# Minibinder design against Mediator subunit 22

The target is Mediator of RNA polymerase II transcription subunit 22, from Dorylaimia.

Target sequence: MRENFVEILRLAKVGEETQVHRLTEYEHEQYEMQIRASNMTRSAETLIQTVSDLRQFLILNDFAFINEAVAFTSAQCQLSQKEMNEKLATIKEEISFCLQEAEQEYYCTSLKHYVNHLTANEPEHSHNC

Starting binder: GEDPSEKEARKLIIEAFLKLLEVNKKATEKRIENNAEKIAFIKELLKELKGSRNKEIRKKLEELLKEFEKNQKQYERLLKELEEIIERLEKLLG

Backbone model:
């Protein structure tokens, strides 16, 4: 009994985590590695100060700039993606509503045709929403 | 030619940046995959709405498809830049 219940919870968690886990895990790793890279850069800056080599300092600033440019570009793309996903979700809802209306119109039209056939020769004039 | 302390510091910095860039590359590859799935979905919706009397929805989807495709090209450019930077940093290591 308990073992089956635990297995059901584990399976539900695995299914839910599979999609979220893929993207969220990579985002978490990205943040974690950025922190580690920043710490290593600070440690290397201390070492460079001991040796007084300007060329190594310039190399570090180039890599920091590159990392910031990559992060900025990625963030801009992700912001655009979020906005586009919201627009797509709205359009999917509009499509679902239009399909529901079309089904109602078909049913109403079919019923009117059936009724007209039964009553014979009465004028059909109205639409119905 | 370098002092051993300077060489080790430079190596550690380059390795740290390589790890960060590899994580960014993998994340970008996943975003390209996810975006490609959405592009395919929108194209399928446009096929289902072909000849539909609801021109407004088709027009919105066509405009949105262009936005997704533009963002896809930006992700693909970012991925190429990451690969080039990674290659340059790997050459500095060895």
């Amino acid at each position: 009994m308990r073992e089956n219940f635990v297995e059901i919870l584990r399976l539900a968690k695995v299914g839910e985590e599979t999609q979220v886990h893929r993207l969220t895990e990579y985002e978490h790793e990205q943040y974690e590695m950025q922190i580690r890279a920043s710490n290593m850069t600070r440690s290397a800056e201390t070492l460079i100060q001991t040796v007084s080599d300007l060329r190594q300092f310039l190399i570090l600033n180039d890599f920091a700039f590159i990392n910031e440019a990559v992060a900025f570009t990625s963030a801009q793309c992700q912001l655009s993606q979020k906005e586009m996903n919201e627009k797509l979700a709205t359009i999917k809802e509009e499509i679902s509503f239009c399909l529901q209306e079309a089904e109602q119109e078909y049913y109403c039209t079919s019923l009117k045709h059936y009724v007209n056939h039964l009553t014979a020769n009465e004028p059909e004039h109205s639409h119905n929403c | 030619g370098e002092d051993p302390s300077e060489k080790e510091a430079r190596k550690l910095i380059i390795e740290a940046f390589l790890k960060l860039l590899e994580v960014n590359k993998k994340a970008t590859e996943k975003r390209i995959e996810n975006n490609a799935e959405k592009i395919a979905f929108i194209k399928e919706l446009l096929k289902e709405l072909k000849g539909s009397r609801n021109k407004e929805i088709r027009k919105k989807l066509e405009e949105l498809l262009k936005e997704f495709e533009k963002n896809q090209k930006q992700y693909e450019r970012l991925l190429k830049e990451l690969e080039e930077i990674i290659e340059r940093l790997e050459k500095l290591l060895g």

All structures and binding effects here are computed predictions, not measurements.

## Step 1

Problem: The starting binder is the first baseline. Its K60 touches target I91 and forms a salt bridge with E94, while its L82 rests on target V70. Is it true that K60->R and L82->V would leave binding unaffected?

Solution: Yes, predicted binding is essentially unaffected, and the baseline stays. Both new residues keep the same partners, probably because charge and hydrophobic character are preserved.

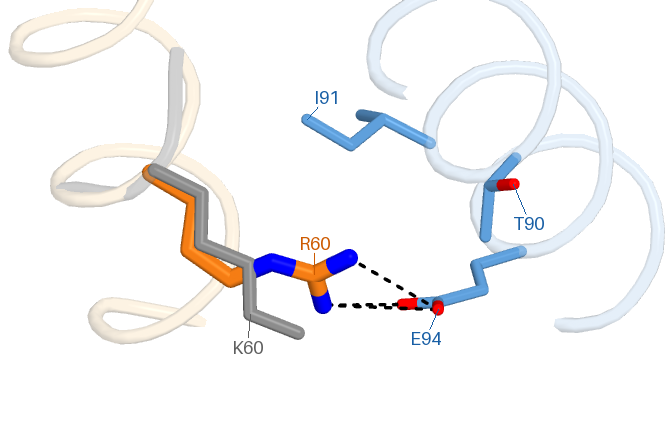
K60->R near target I91 and E94, with the old binder laid onto the new pose; old side chains are gray, new ones orange and target residues blue. Each close-up shows one of several predicted models, with close polar atoms joined by dashes; the text follows the consensus of the predictions, so the two can differ.

## Step 2

Problem: Binder K38 touches target N85, and binder L64 sits against target M84, K87 and L88. Is the K38->L, L64->Y variant worth synthesizing for tighter binding?

Solution: No, it is predicted to bind far worse, and the baseline stays. No reliable pose emerges. Tyrosine may crowd the leucine's site, but either replacement could be responsible.

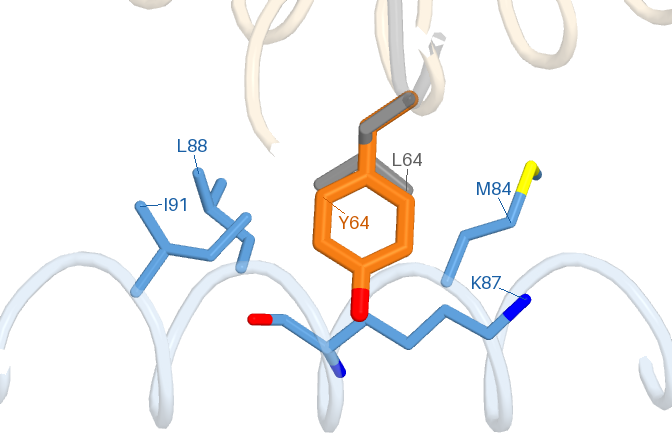
L64->Y laid onto the baseline pose, near target M84, K87 and L88.

## Step 3

Problem: Binder A9 touches target L47, and binder L78 touches target T73 and S74. How do A9->D and L78->R rate as a modification?

Solution: Very harmful, the prediction says, so the baseline stays. The complex cannot be modelled with confidence. Both replacements put charge against uncharged surface, where shedding water is probably costly.

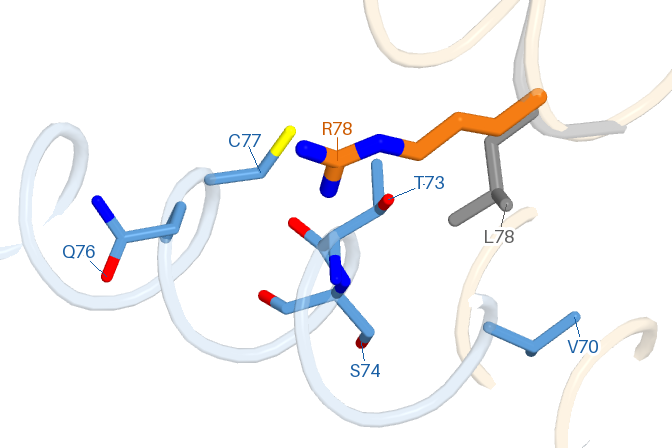
L78->R laid onto the baseline pose, near target V70, T73 and S74.

## Step 4

Problem: Binder Q74 grazes target C77, and binder L78 lies on target T73 and S74. Do Q74->E and L78->Y enhance binding?

Solution: No, predicted binding falls sharply, and the baseline stays. Again the pose is uncertain. Position 78 may lack room for a ring, though the added charge could also matter.

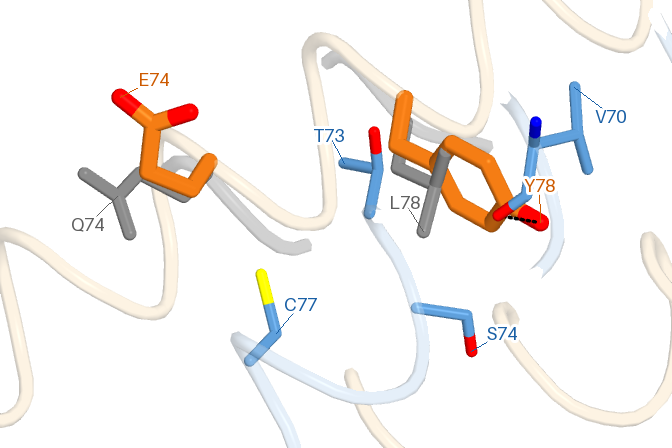
L78->Y and Q74->E near target T73, S74 and C77.

## Step 5

Problem: Binder E6 touches target V51 and the like-charged D53, with a backbone hydrogen bond to Q56. Binder R10 brushes target Q56 and I59. Would E6->M and R10->W leave binding unaffected?

Solution: Yes, computed binding barely moves, and the baseline stays. M6 meets target L47 and V51, and W10 meets Q56 and L60. Lost contacts, including binder I13 with target L60, may offset the gains.

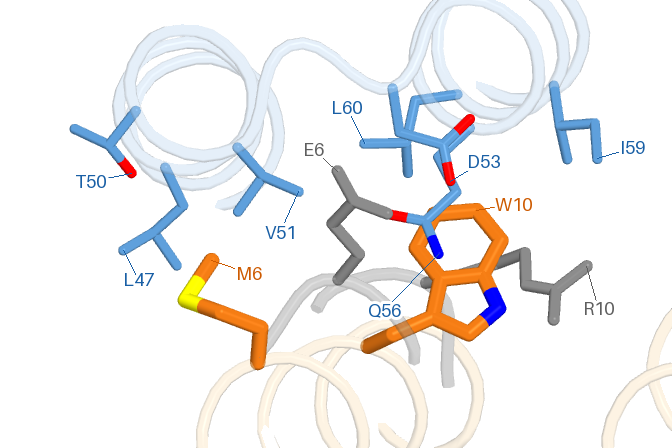
R10->W and E6->M near target L47, V51, Q56 and L60.

## Step 6

Problem: Binder K38 touches target N85, while binder Y75 lies against target C77 and hydrogen-bonds to its backbone. Is K38->Q with Y75->I worth making?

Solution: No, it is expected to bind worse, and the baseline stays. Q38 only skims the target, and I75 touches C77 without the bond. The pose shifts, and binder N24 and N35 lose their hydrogen bonds to target Q30 and Q81, which may explain the drop.

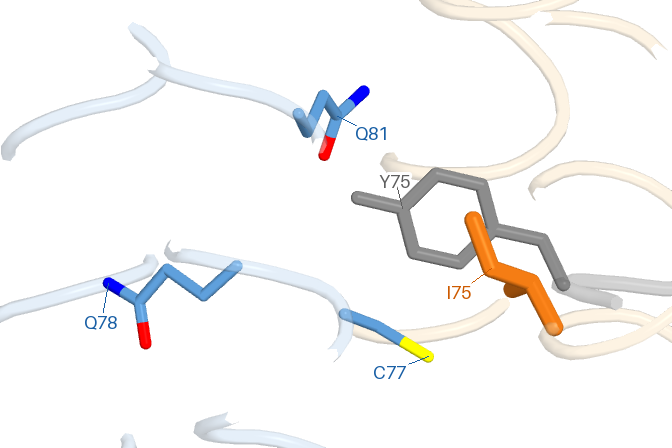
Y75->I near target C77, Q78 and Q81.

## Step 7

Problem: Binder N24 hydrogen-bonds to target Q30 and touches V70, and binder K30 leans on target Y26. How do N24->Y and K30->D rate?

Solution: Harmful, according to the prediction, so the baseline stays. Y24 touches target Q30 and V70 and bonds to Q34, but D30 makes no lasting contact, and binder R31 loses its bond to target Q78. The losses seem to outweigh the new bond.

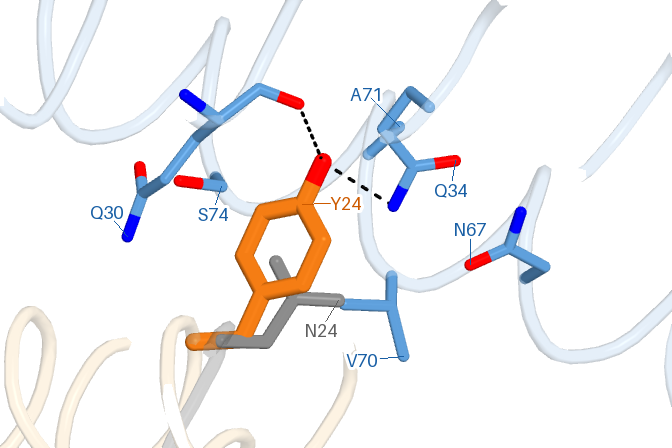
N24->Y near target Q30, Q34 and V70.

## Step 8

Problem: Binder L21 has no consistent partner, and binder F41 rests against target K92. Do L21->F and F41->E enhance binding?

Solution: Yes, predicted binding improves, and this variant becomes the baseline. F21 reaches target I66 and N67, E41 forms a salt bridge with K92, and binder R88 gains another with target D62. Added surface coverage and complementary charge are both plausible causes, and the pair cannot separate them.

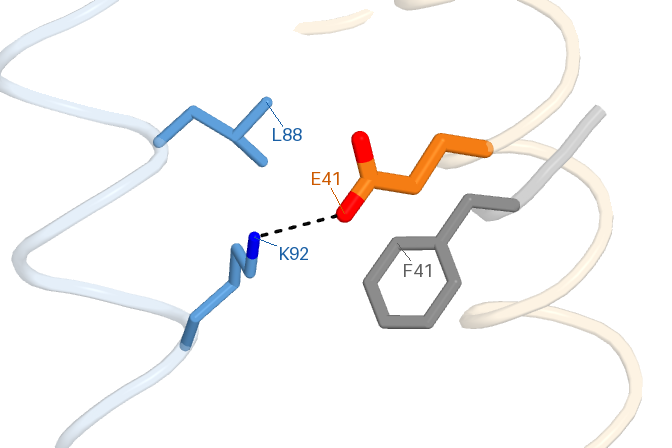
F41->E near target L88 and K92.

## Step 9

Problem: Binder R31 forms a salt bridge with target E27 and a hydrogen bond with Q78, while binder R53 grazes target E105. Is it true that R31->Y and R53->Q would leave binding unaffected?

Solution: Yes, predicted binding is about the same, and the baseline stays. Q53 loses touch with the target. Y31 touches target Y26 and bonds to Q30 and Q78, perhaps compensating for the salt bridge.

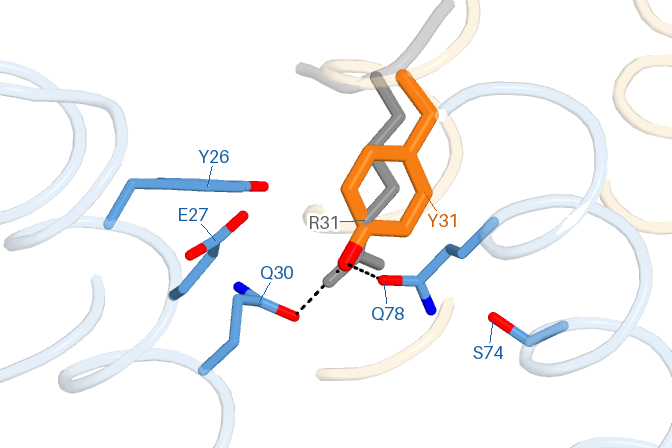
R31->Y near target Y26, E27, Q30 and Q78.

## Step 10

Problem: Binder F17 contacts target T41, F63 and A64, and binder L78 contacts target V70, T73 and S74. Is F17->L with L78->F worth synthesizing?

Solution: No, modelled binding is weaker, and the baseline stays. L17 retains only F63, while F78 finds no new partner. The smaller residue may underfill its site, or the larger may disturb its neighbours: binder N71 loses its bond to the target C77 backbone.

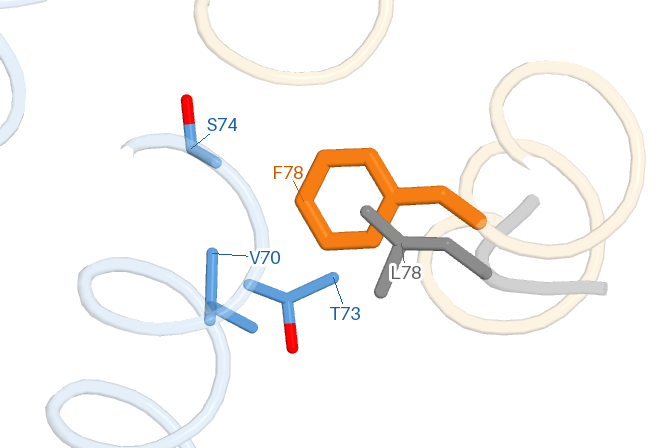
L78->F near target V70, T73 and S74.

## Step 11

Problem: Binder K60 contacts target I91 and E94, while binder Y75 now touches target C77 and hydrogen-bonds to Q81. How do K60->R and Y75->F rate?

Solution: Neutral in the prediction, so the baseline stays. R60 keeps the salt bridge, and F75 lies against target C77, Q78 and Q81. Binder R31 picks up bonds to Q81, possibly making the tyrosine hydroxyl dispensable.

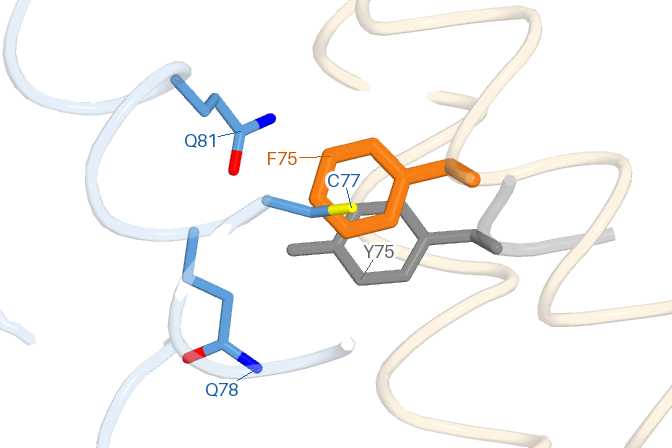
Y75->F near target C77, Q78 and Q81.

## Step 12

Problem: Binder R10 touches target Q56, and binder K30 now lacks a steady partner. Do R10->H and K30->R enhance binding?

Solution: No, predicted binding is practically unaltered, and the baseline stays. H10 only brushes target Q56 and I59, while R30 reaches Y26. These contacts probably contribute little.

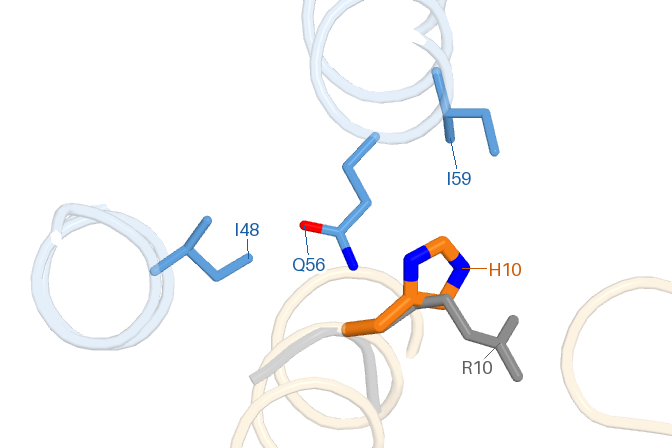
R10->H near target Q56 and I59.

## Step 13

Problem: Binder K26 skims target Y26, and binder E37 has no regular contact. Would K26->L and E37->A leave binding unaffected?

Solution: Yes, essentially no change is predicted, and the baseline stays. Neither new residue engages the target, which likely explains the tolerance.

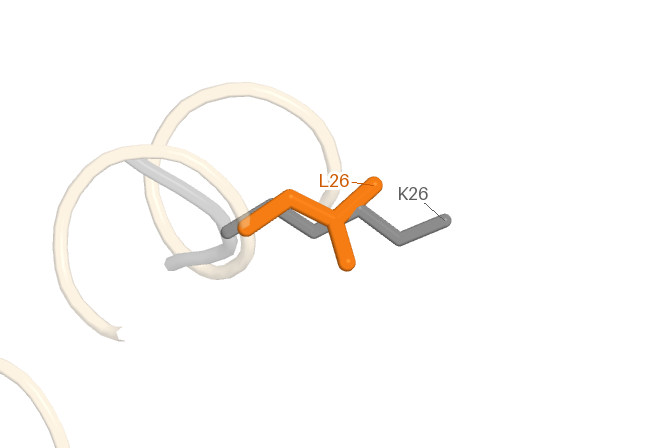
K26->L, with no target residue close enough to draw.

## Step 14

Problem: Binder I13 sits against target A44 and L60, while binder K19 makes no lasting contact. Is I13->L with K19->L worth making?

Solution: Probably not; computed binding looks unchanged, and the baseline stays. L13 keeps only L60, and L19 finds no partner. A similarly sized hydrophobic residue seems sufficient at position 13.

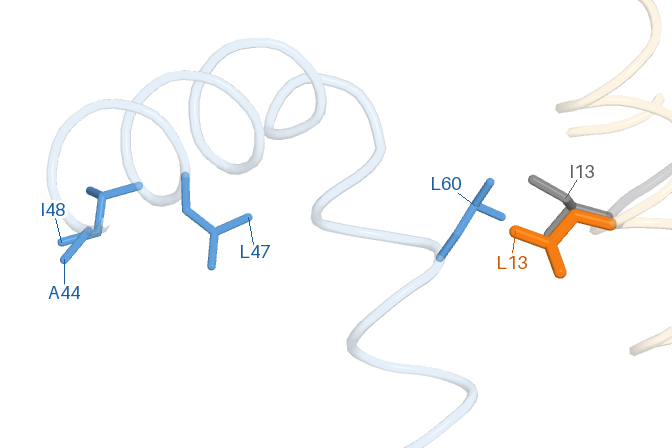
I13->L near target A44 and L60.

## Step 15

Problem: Binder R10 touches target Q56, and binder Q74 grazes target C77. How do R10->S and Q74->L rate?

Solution: Neutral, as modelled, so the baseline stays. S10 hydrogen-bonds to Q56, and L74 settles on C77. With tryptophan, histidine and serine all tolerated, position 10 appears permissive.

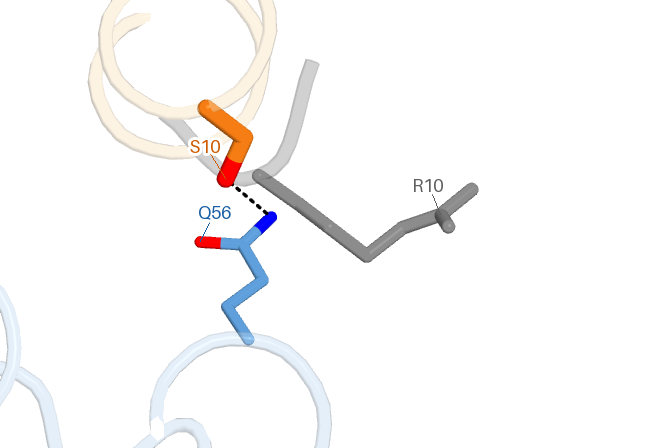
R10->S beside target Q56.

## Step 16

Problem: Binder E67 touches target M84 and forms a salt bridge with K87, while binder L78 covers target V70, T73 and S74. Do E67->R and L78->F enhance binding?

Solution: No, they reduce predicted binding, and the baseline stays. R67 pairs with target E83 but sits near the positive K87, and F78 loses V70. Repulsion or poor fit could be responsible. Every variant replacing L78 fares worse, though always with a second replacement.

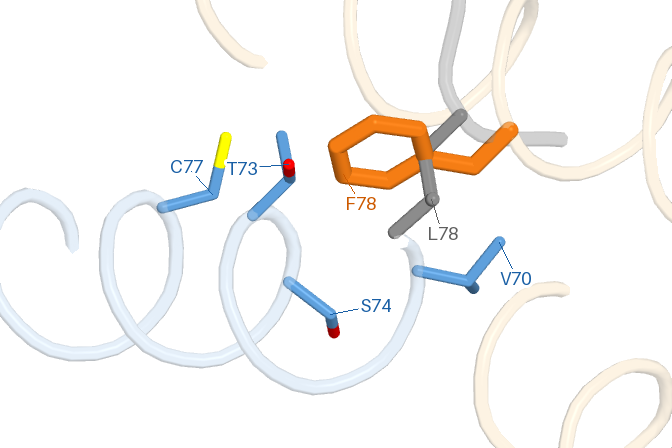
L78->F near target V70, T73, S74 and C77.

## Step 17

Problem: Binder F68 lies on target M84 and L88, while binder Y75 touches target C77 and bonds to Q81. Is it true that F68->Y and Y75->N would leave binding unaffected?

Solution: No, predicted binding rises, and this variant becomes the baseline. Y68 stays on M84 and hydrogen-bonds to the target's M84 and N85 backbone and to N85 itself. N75 keeps only C77. Binder N24 and R31 gain bonds to target S74, although the salt bridge to D62 disappears. The new hydroxyl plausibly anchors the ring, but neither replacement is tested alone.

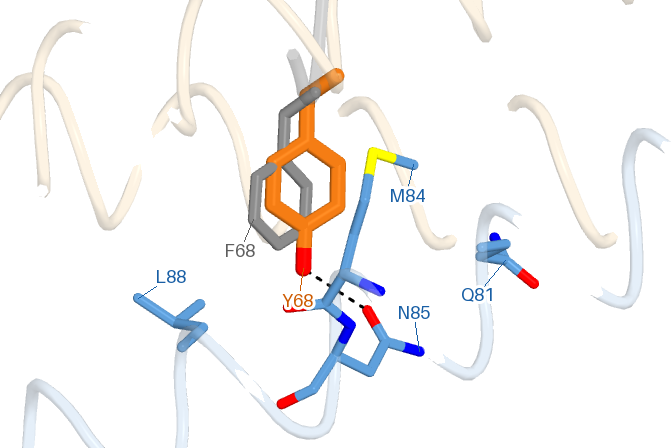
F68->Y near target M84, N85 and L88.

## What the predictions favor

The best design carries L21->F, F41->E, F68->Y and Y75->N. It is predicted to bind far better than the start, with a confidently modelled interface.

Final binder: GEDPSEKEARKLIIEAFLKLFEVNKKATEKRIENNAEKIAEIKELLKELKGSRNKEIRKKLEELLKEYEKNQKQNERLLKELEEIIERLEKLLG

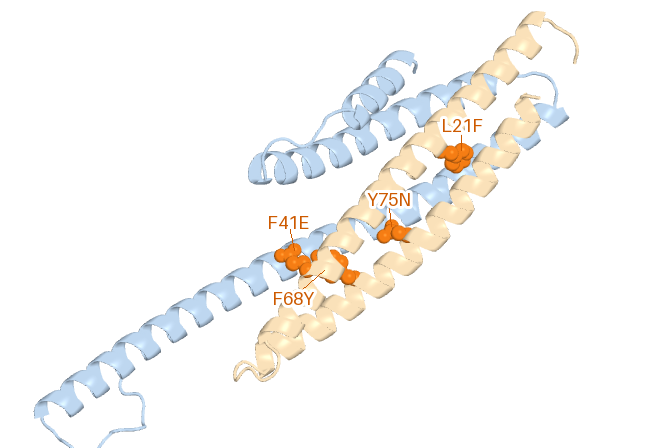
The final complex, with the target pale blue, the binder pale orange and side chains differing from the start as orange spheres.

The predictions favor hydrophobic coverage along both binder helices. Binder I13 covers target L47, I48 and L60, aromatic F17 and F21 cover the region around target F63, I66 and V70, and binder L64 fits against target M84 and L88. Leucine remains the preferred residue at binder position 78, facing target V70, T73 and S74.

Polar partners complete the modelled interface. Binder N24, R31, N35 and Y68 hydrogen-bond along the target stretch from S74 to N85. Acidic binder residues at 41 and 67 meet target K92 and K87, and a basic one at 60 meets target E94. Binder positions 10, 19, 26 and 37 appear tolerant.

Since all replacements come in pairs, the cautions are provisional. The predictions disfavor charge at binder position 9, charge or rings at 78, tyrosine at 64, shrinking F17, reversing the charge at 67, and changes that cost the central hydrogen bonds without supplying enough in return.